# Reading a nanobody interface, change by change

The target is ribosome hibernation promoting factor from Planctomycetota, possibly a single domain of it: MELKITGRHLEITPAINDYASRKCARFDRYFDRIQSIEVVIDKLGQSFEVEVIVDVEHHDSFIAKAKDEDLYACIDSVSDKIERQLTDHKEKLRNRKHVK

The starting binder is a 126-residue nanobody: QVQLVESGGGLVQAGGSLRLSCAASGRTSDTIFMGWFRQAQGKEREFVATIARRIPLTYYTNSVKGRFTISRDDATNTVYLQMNSLKPEDTAIYYCAAVSDLTPSGRMSVSQVLYWGQGTQVTVSS

Predicted complex (target, then binder):
Amino acid sequence: MELKITGRHLEITPAINDYASRKCARFDRYFDRIQSIEVVIDKLGQSFEVEVIVDVEHHDSFIAKAKDEDLYACIDSVSDKIERQLTDHKEKLRNRKHVK
Amino acid sequence: QVQLVESGGGLVQAGGSLRLSCAASGRTSDTIFMGWFRQAQGKEREFVATIARRIPLTYYTNSVKGRFTISRDDATNTVYLQMNSLKPEDTAIYYCAAVSDLTPSGRMSVSQVLYWGQGTQVTVSS
Repeated sequence: MELKITGRHLEITPAINDYASRKCARFDRYFDRIQSIEVVIDKLGQSFEVEVIVDVEHHDSFIAKAKDEDLYACIDSVSDKIERQLTDHKEKLRNRKHVK
Repeated sequence: QVQLVESGGGLVQAGGSLRLSCAASGRTSDTIFMGWFRQAQGKEREFVATIARRIPLTYYTNSVKGRFTISRDDATNTVYLQMNSLKPEDTAIYYCAAVSDLTPSGRMSVSQVLYWGQGTQVTVSS
């Protein structure tokens, strides 16, 4: 599984990289066929926008965005959204096996 | 259930090296981080190092930075601790541990441990 963290209009500090990486490490708990994760952090004046793109095998990417003046709140919010999408996808796959 | 099996402990002279292994078997979906604690006689278990299962994220306690290296083999669910420049104060029982999350400071805490290994003794003579 590959992880790429990119900053736009800001420097990705070791603290930012560490926090985002720890949140992304948890995605594997919710779905085990993740191929790559990209985190894009953009500073827009007084606020931040965080986008996370998760590629899984045989499916369109899962994408979430959040915007907040607190960067760590952005990362938390987008992480929660991704975890929900992965959980919902896992449930859909399990139901398809069961029904068919 | 996850089972953790350590190996590689032993007796070594100060300045020497040892490599510990921890093989995980069973359902590992909850074990996002694996790593090591150690317990010297008469002391509490202390965090040594941890590594994320699938991304390049590692943490070390300060006293082992630069001397110990944690690594993993994802295909075999095995974590390694390469211990170089060993000192008598490194003498302890080393326990493999698995957790689903870290403390805010990037460590494993005993209360978070989901699974423990049985421990392997490391003795460093002066």

The site centres on a helical stretch of the target bearing Asp18, Ser21, Arg22, Ala25, Arg26, Asp28 and Arg29, joined by Leu3 on a strand and Met1, Asp32 and Ile34 in loops. Numbering runs sequentially along each chain rather than following an antibody scheme.

Nothing here is measured; every structure and outcome is computed. Each design alters the working design, the best binder so far, and is compared with it. We begin with a nanobody that the model cannot place reliably on the target.

## Design 1: S105T

Binder Ser105, in CDR3, has no known contacts and gains a methyl group. How would this variant fare against the working design?

Prediction: Likely on par. Its placement stays uncertain, and we keep serine.

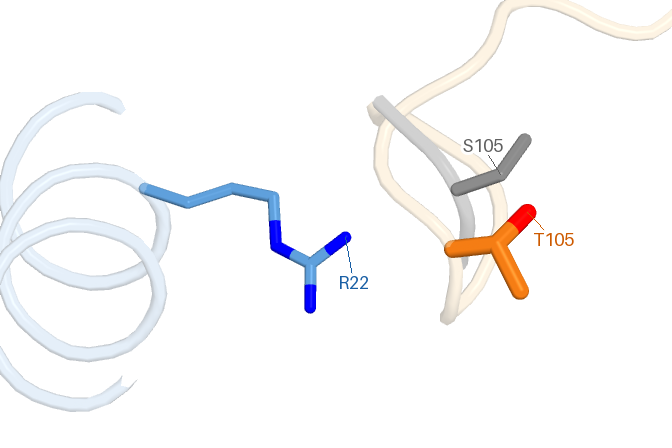
S105T near target Arg22, with the old side chain gray, the new one orange and target residues blue. Dashes in these pictures mark polar contacts in a single prediction; the description keeps to bonds found in a majority of the models.

## Design 2: I32Y/I55V/G106F

Binder Ile32 (CDR1) and Gly106 (CDR3) become aromatic, while Ile55 (CDR2) shrinks. None has established partners. Is predicted binding stronger or weaker?

Prediction: Weaker. With neither complex reliably modelled, contacts cannot tell us why.

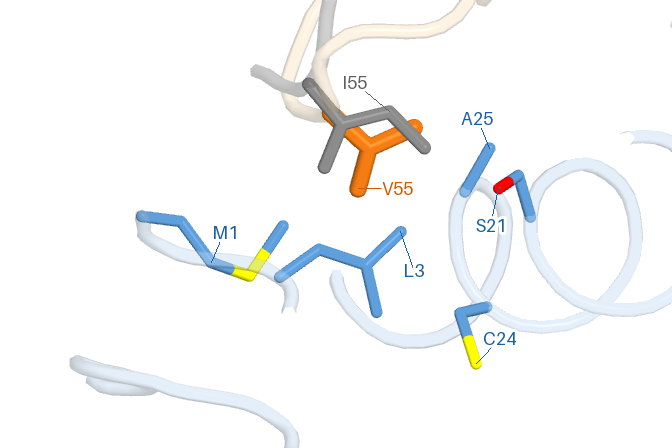
I55V with target Met1, Leu3, Ser21, Cys24 and Ala25.

## Design 3: L57V/D101F

Binder Leu57 (CDR2) shortens, and Asp101 (CDR3) trades its charge for a ring. Their contacts are unknown. Which way does predicted affinity move?

Prediction: Downward. The binder remains unplaced, though losing an acid may be costly against such an arginine-rich helix.

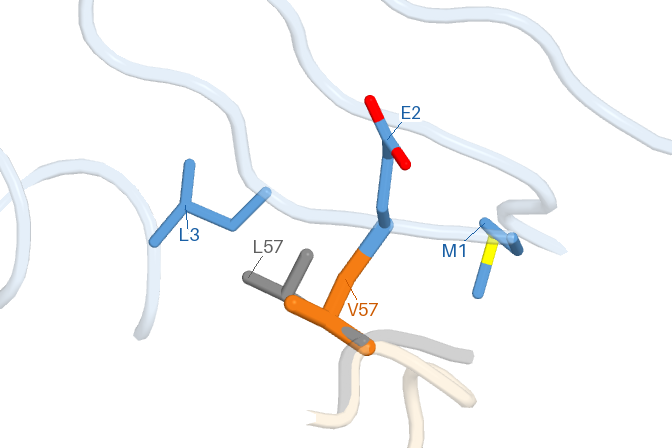
L57V with target Met1, Glu2 and Leu3, the old binder laid onto the new pose.

## Design 4: F33W/I55V/L57I

Binder Phe33 (CDR1) grows, Ile55 shrinks and Leu57 shifts its branch point, all without known partners. Does this strengthen modelled binding?

Prediction: No, it weakens it. All three remain hydrophobic, so shape may matter, but no dependable pose shows how.

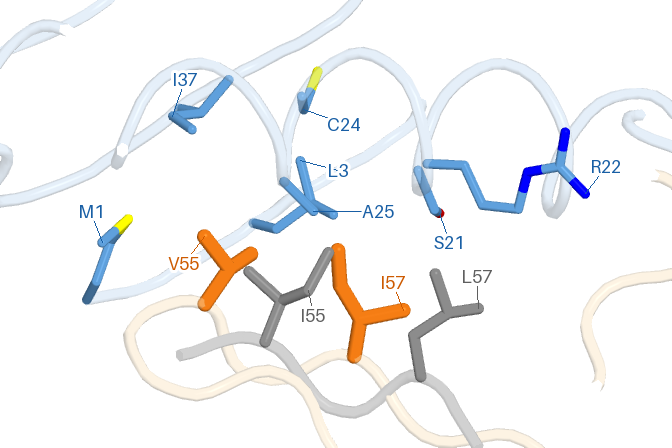
I55V/L57I with target Met1, Leu3, Ser21, Arg22, Cys24, Ala25 and Ile37.

## Design 5: D101Y

Binder Asp101, its contacts still undefined, becomes tyrosine. Is this an upgrade?

Prediction: No, a likely downgrade. The pose is unresolved, but this lone change suggests that an acid suits the position better than a ring.

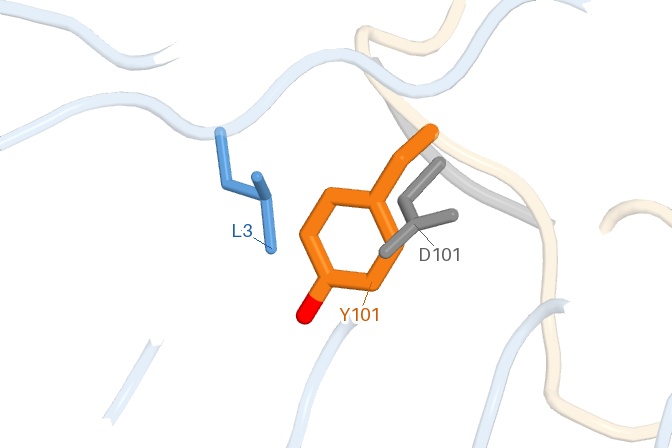
D101Y with target Leu3, the old binder laid onto the new pose.

## Design 6: R54V/Y59H/P104Y

The binder gives up Arg54 and Tyr59 in CDR2 and the rigid Pro104 in CDR3, none with assigned contacts. Say whether this raises predicted binding.

Prediction: It doesn't; it lowers it. No trustworthy interface emerges to separate the three effects.

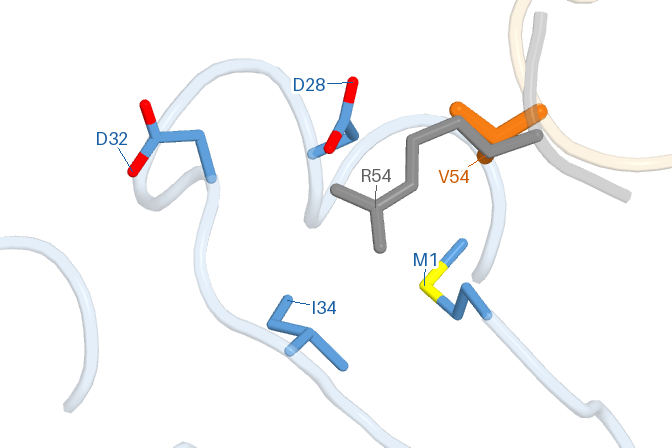
R54V with target Met1, Asp28, Asp32 and Ile34.

## Design 7: R54Y/I55L

Binder Arg54 becomes aromatic and Ile55 becomes its isomer; we know the partners of neither. How would this pair fare against the working design?

Prediction: Likely worse, again without a settled pose. Both designs removing Arg54 fall back, hinting that it matters, though neither isolates it.

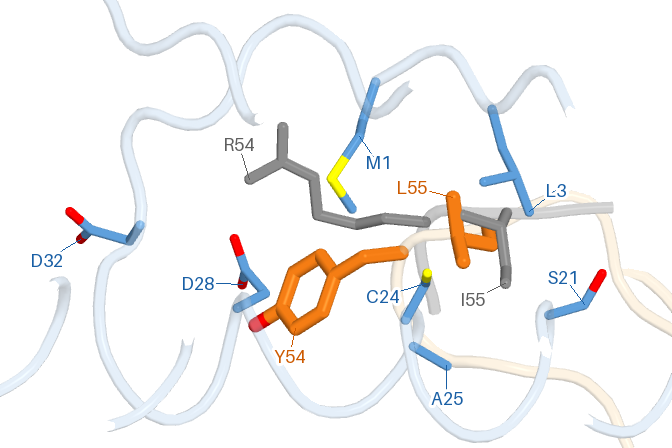
R54Y/I55L with target Met1, Leu3, Ser21, Cys24, Ala25, Asp28 and Asp32.

## Design 8: T103G

Binder Thr103, in CDR3 and without known contacts, loses its side chain. Stronger or weaker binding in the model?

Prediction: Stronger, and this becomes the working design. The complex now has a credible pose, with the backbone of Gly103 hydrogen-bonding to target Arg22. Glycine permits backbone angles that threonine resists, which may let the loop settle against the helix.

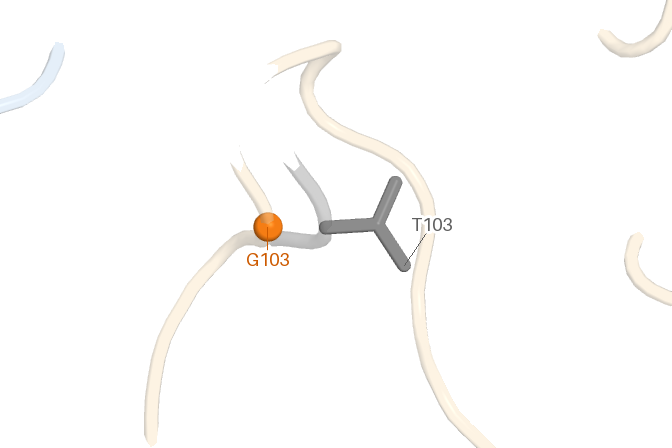
T103G, with no target residue close enough to draw.

## Design 9: I32L/S100Y/G106F

Binder Ile32 rests against target Asp28 and Arg29, the backbone of binder Ser100 (CDR3) hydrogen-bonds to that arginine, and binder Gly106 has no lasting contact. In which direction do leucine, tyrosine and phenylalanine, respectively, shift predicted affinity?

Prediction: Sharply downward. The pose becomes unreliable. Two added rings and a reshaped side chain may crowd the interface, but we cannot single one out.

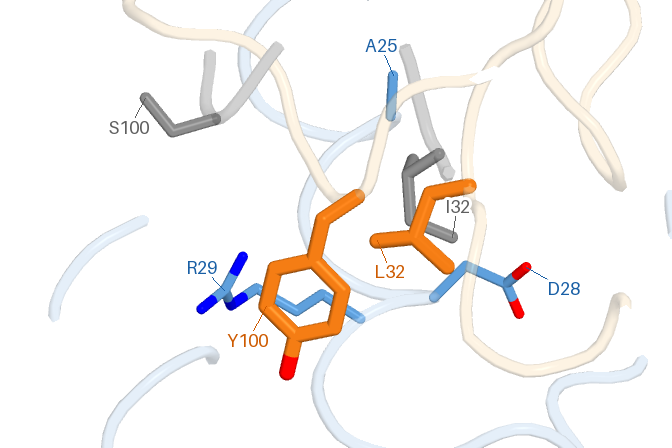
I32L/S100Y with target Ala25, Asp28 and Arg29.

## Design 10: R54H/Y59K/D101E

Binder Arg54 lies against target Met1, forms a salt bridge with Asp28 and hydrogen-bonds to the backbone of Ile34. Binder Tyr59 touches target Asp18 and Arg22, hydrogen-bonding to the former. Binder Asp101 pairs with target Arg26. Do histidine, lysine and glutamate here strengthen modelled binding?

Prediction: No, it gets much weaker. The binder loses its defined position. Histidine lacks arginine's reach and dependable charge, and glutamate may overshoot, but these remain possibilities.

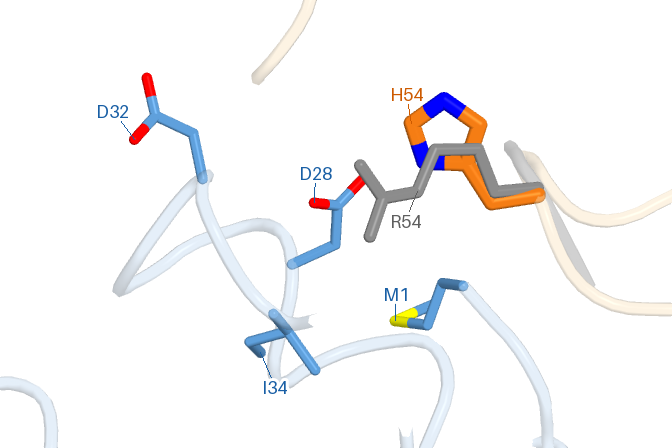
R54H with target Met1, Asp28, Asp32 and Ile34.

## Design 11: S105D/G106M

Neither Ser105 nor Gly106 of the binder holds steady contact with the target. They become an acid and a flexible hydrophobe. An upgrade?

Prediction: Yes, a large expected upgrade, and both changes carry forward. Met106 settles against target Asp18 and Arg22, probably covering their nonpolar carbons, while Asp105 finds no regular partner.

The rest of the interface adjusts. Binder Asp30 gains a salt bridge with target Arg29, binder Ile32 reaches target Ala25, and binder Phe33 moves from target Arg26 to Arg22. Binder Tyr59 lets go of target Asp18. This design alone cannot divide the credit.

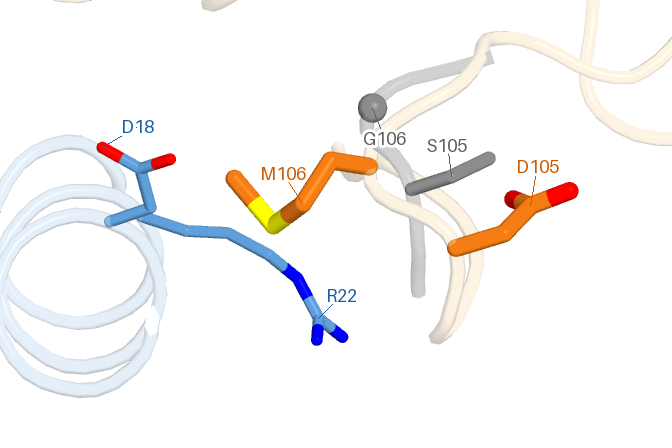
S105D/G106M with target Asp18 and Arg22.

## Design 12: V110A

Binder Val110, a CDR3 residue without consistent target contact, is trimmed to alanine. Does that raise predicted binding?

Prediction: It doesn't; binding is about flat. Alanine also stays clear of the target, and the working design keeps valine.

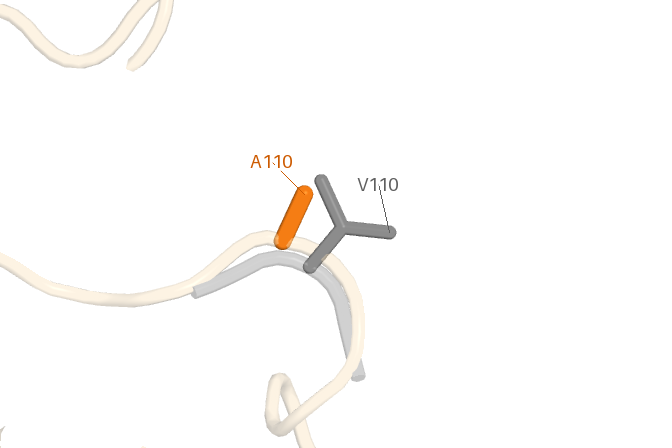
V110A, with no target residue near enough to show.

## Design 13: T28S/P56K/V110A

Binder Thr28 (CDR1), Pro56 (CDR2) and Val110 all lack persistent target contacts. How would serine, lysine and alanine in their places fare?

Prediction: Likely better, and all three join the working design. None engages the target steadily, yet binder Ser29 now meets target Arg29, and binder Ile32 reaches target Arg26. Since V110A alone is about neutral, the other changes may help the loops settle, though contacts offer no direct explanation.

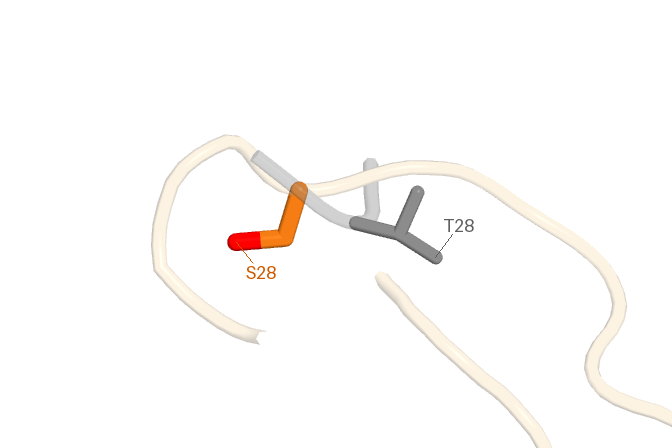
T28S, with no target residue within drawing range.

## Design 14: L57R/M106H

Binder Leu57 lies across target Asp18, Ser21 and Arg22; binder Met106 shares the aspartate and arginine. Both become polar. Is predicted binding stronger or weaker?

Prediction: Far weaker, with no reliable pose left. This patch seems to prefer nonpolar cover, and a new arginine could be repelled by target Arg22.

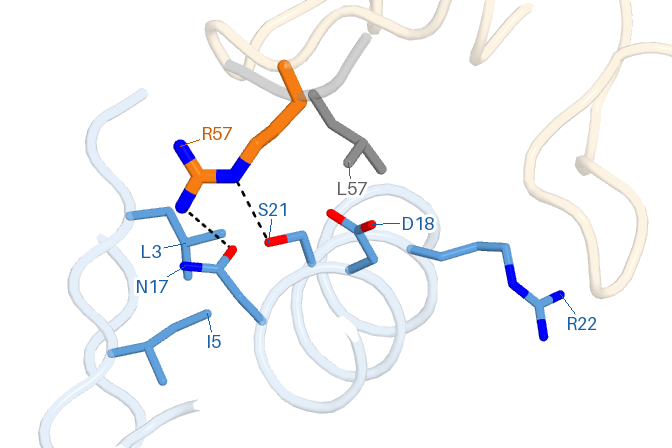
L57R with target Leu3, Ile5, Asn17, Asp18, Ser21 and Arg22.

## Design 15: D30L/F33Y/L102F

Binder Asp30 (CDR1) pairs with target Arg29, and binder Phe33 rests on target Arg22 and Ala25. Binder Leu102 (CDR3) holds that same Arg22 through packing and a backbone hydrogen bond. Where does predicted affinity go when the acid becomes leucine and the other two grow?

Prediction: Steeply downward. The model can no longer place the binder. Leucine cannot form the salt bridge, and extra bulk around target Arg22 may compound the loss.

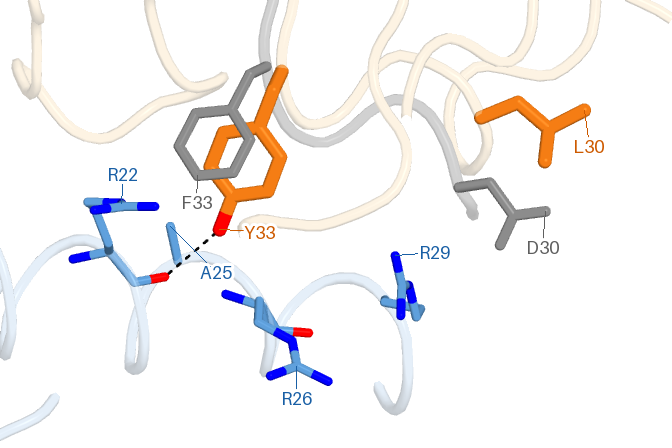
D30L/F33Y with target Arg22, Ala25, Arg26 and Arg29.

## Design 16: R53K/L57Y/D101W

Binder Arg53 (CDR2) forms a salt bridge with target Asp28, and binder Leu57 covers target Asp18, Ser21 and Arg22. Binder Asp101 now bridges both target Arg22 and Arg26. Do lysine and two large rings strengthen modelled binding?

Prediction: No, it weakens greatly, and the pose turns uncertain. Tryptophan cannot supply those two salt bridges, which fits design 5, but the other changes may contribute.

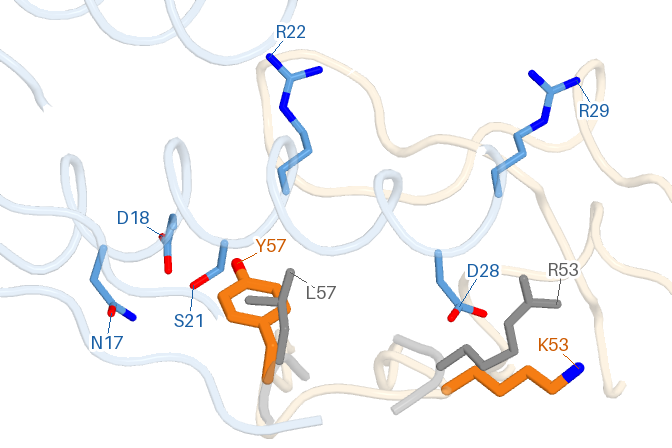
R53K/L57Y with target Asn17, Asp18, Ser21, Arg22, Asp28 and Arg29.

## Design 17: A52F/G103A

Binder Ala52 (CDR2) just grazes target Ala25, and binder Gly103 now only brushes target Arg22. Is enlarging both an upgrade?

Prediction: No, a large expected downgrade. Phe52 reaches target Met1, Ala25 and Asp28, while Ala103 still skims target Arg22. However, binder Ser29, Ile32 and Phe33 lose their respective contacts with target Arg29, Arg26 and Arg22. The ring may wedge CDR1 away, or alanine may restrict CDR3. New contacts can come at the expense of old ones.

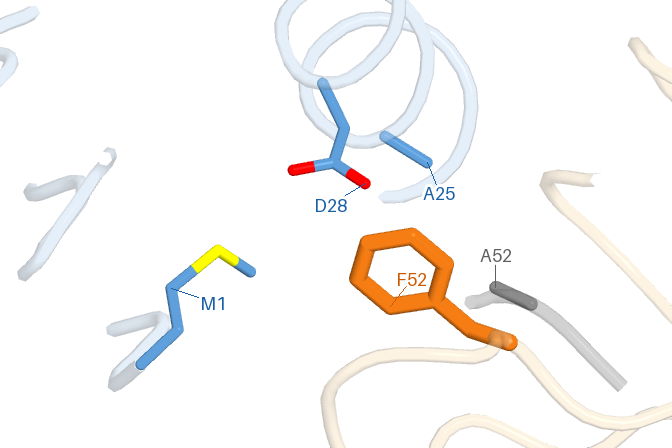
A52F with target Met1, Ala25 and Asp28.

## Design 18: M106G

Binder Met106, lying against target Asp18 and Arg22, reverts to glycine while binder Asp105 stays. Say whether predicted binding rises.

Prediction: It doesn't; it falls a long way. Gly106 hardly reaches target Arg22. Binder Gly103 regains its backbone hydrogen bond to that arginine, but binder Phe33 and Asp101 lose hold of it, and binder Ile32 leaves target Arg26. This single change suggests that methionine supports its neighbours' contacts and supplies much of the gain in design 11.

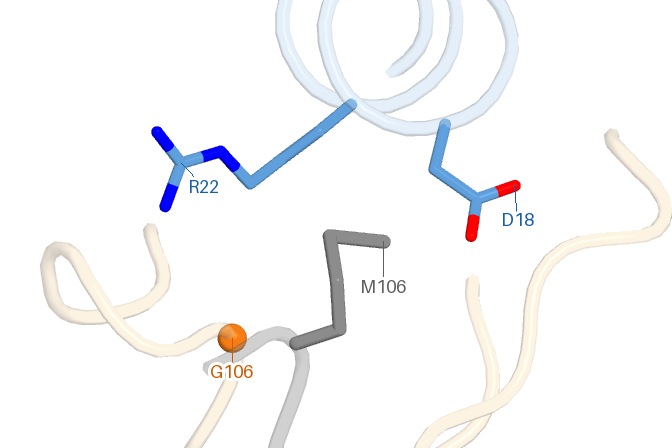
M106G with target Asp18 and Arg22.

## Design 19: D30F/R54K

Binder Asp30 pairs with target Arg29. Binder Arg54 touches target Met1, pairs with Asp28 and hydrogen-bonds to the backbone of Ile34. How would phenylalanine and lysine fare in their places?

Prediction: Likely far worse. Phe30 finds no stable partner. Lys54 keeps target Met1 and Asp28 but moves its hydrogen bond to the backbone of Asp32. Binder Ser29 slips off target Arg29, and binder Ile32 and Ser100 release target Arg26. Losing the acid plausibly loosens CDR1, although lysine may share the blame.

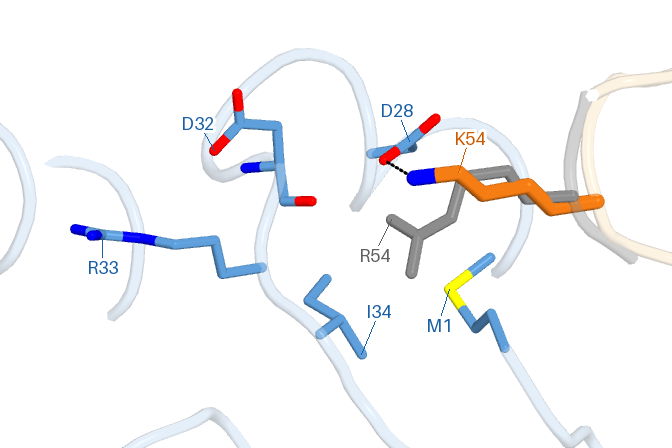
R54K with target Met1, Asp28, Asp32, Arg33 and Ile34.

## The resulting binder

The best overall is design 13, carrying T28S/P56K/T103G/S105D/G106M/V110A. It is predicted to bind far better than the start, with a confidently modelled interface.

Its sequence is: QVQLVESGGGLVQAGGSLRLSCAASGRSSDTIFMGWFRQAQGKEREFVATIARRIKLTYYTNSVKGRFTISRDDATNTVYLQMNSLKPEDTAIYYCAAVSDLGPDMRMSASQVLYWGQGTQVTVSS

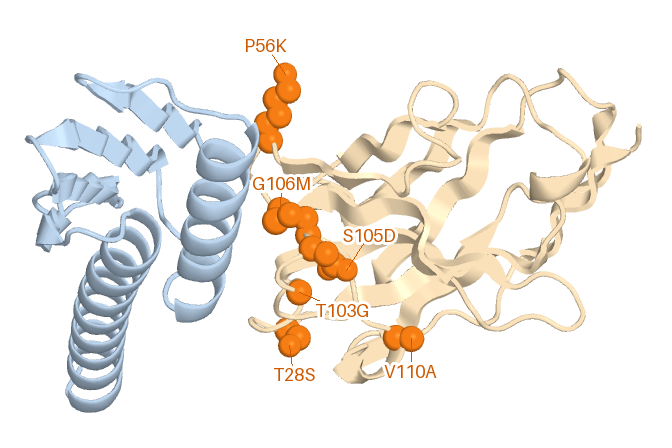
The whole final complex, with the target pale blue, the binder pale orange and side chains that differ from the start as orange spheres.

## What this target wants

The predictions favor matching the helix's charges. Binder Asp30 answers target Arg29, and binder Asp101 answers target Arg22 and Arg26. Binder Arg53 and Arg54 converge on target Asp28, with Arg54 also reaching the backbone of target Ile34.

Around these pairs, they favor well-fitted nonpolar side chains. Binder Ile32 and Phe33 flank target Ala25, and binder Ile55 spans target Met1, Leu3, Ser21 and Ala25. Binder Leu57, Leu102 and Met106 gather around target Arg22, with methionine's role the most directly tested. In CDR3, glycine at 103 appears to give useful freedom, while the backbones of binder Ser100 and Leu102 hydrogen-bond to target Arg26 and Arg22, respectively.

The predictions disfavor stripping the binder's side chain at 106 or replacing its acid at 101 with a ring. More tentatively, since these changes come in groups, they discourage removing the acid at 30, replacing the arginines at 53 and 54, putting polar groups at 57 and 106, and adding aromatic bulk to a face that already fits closely.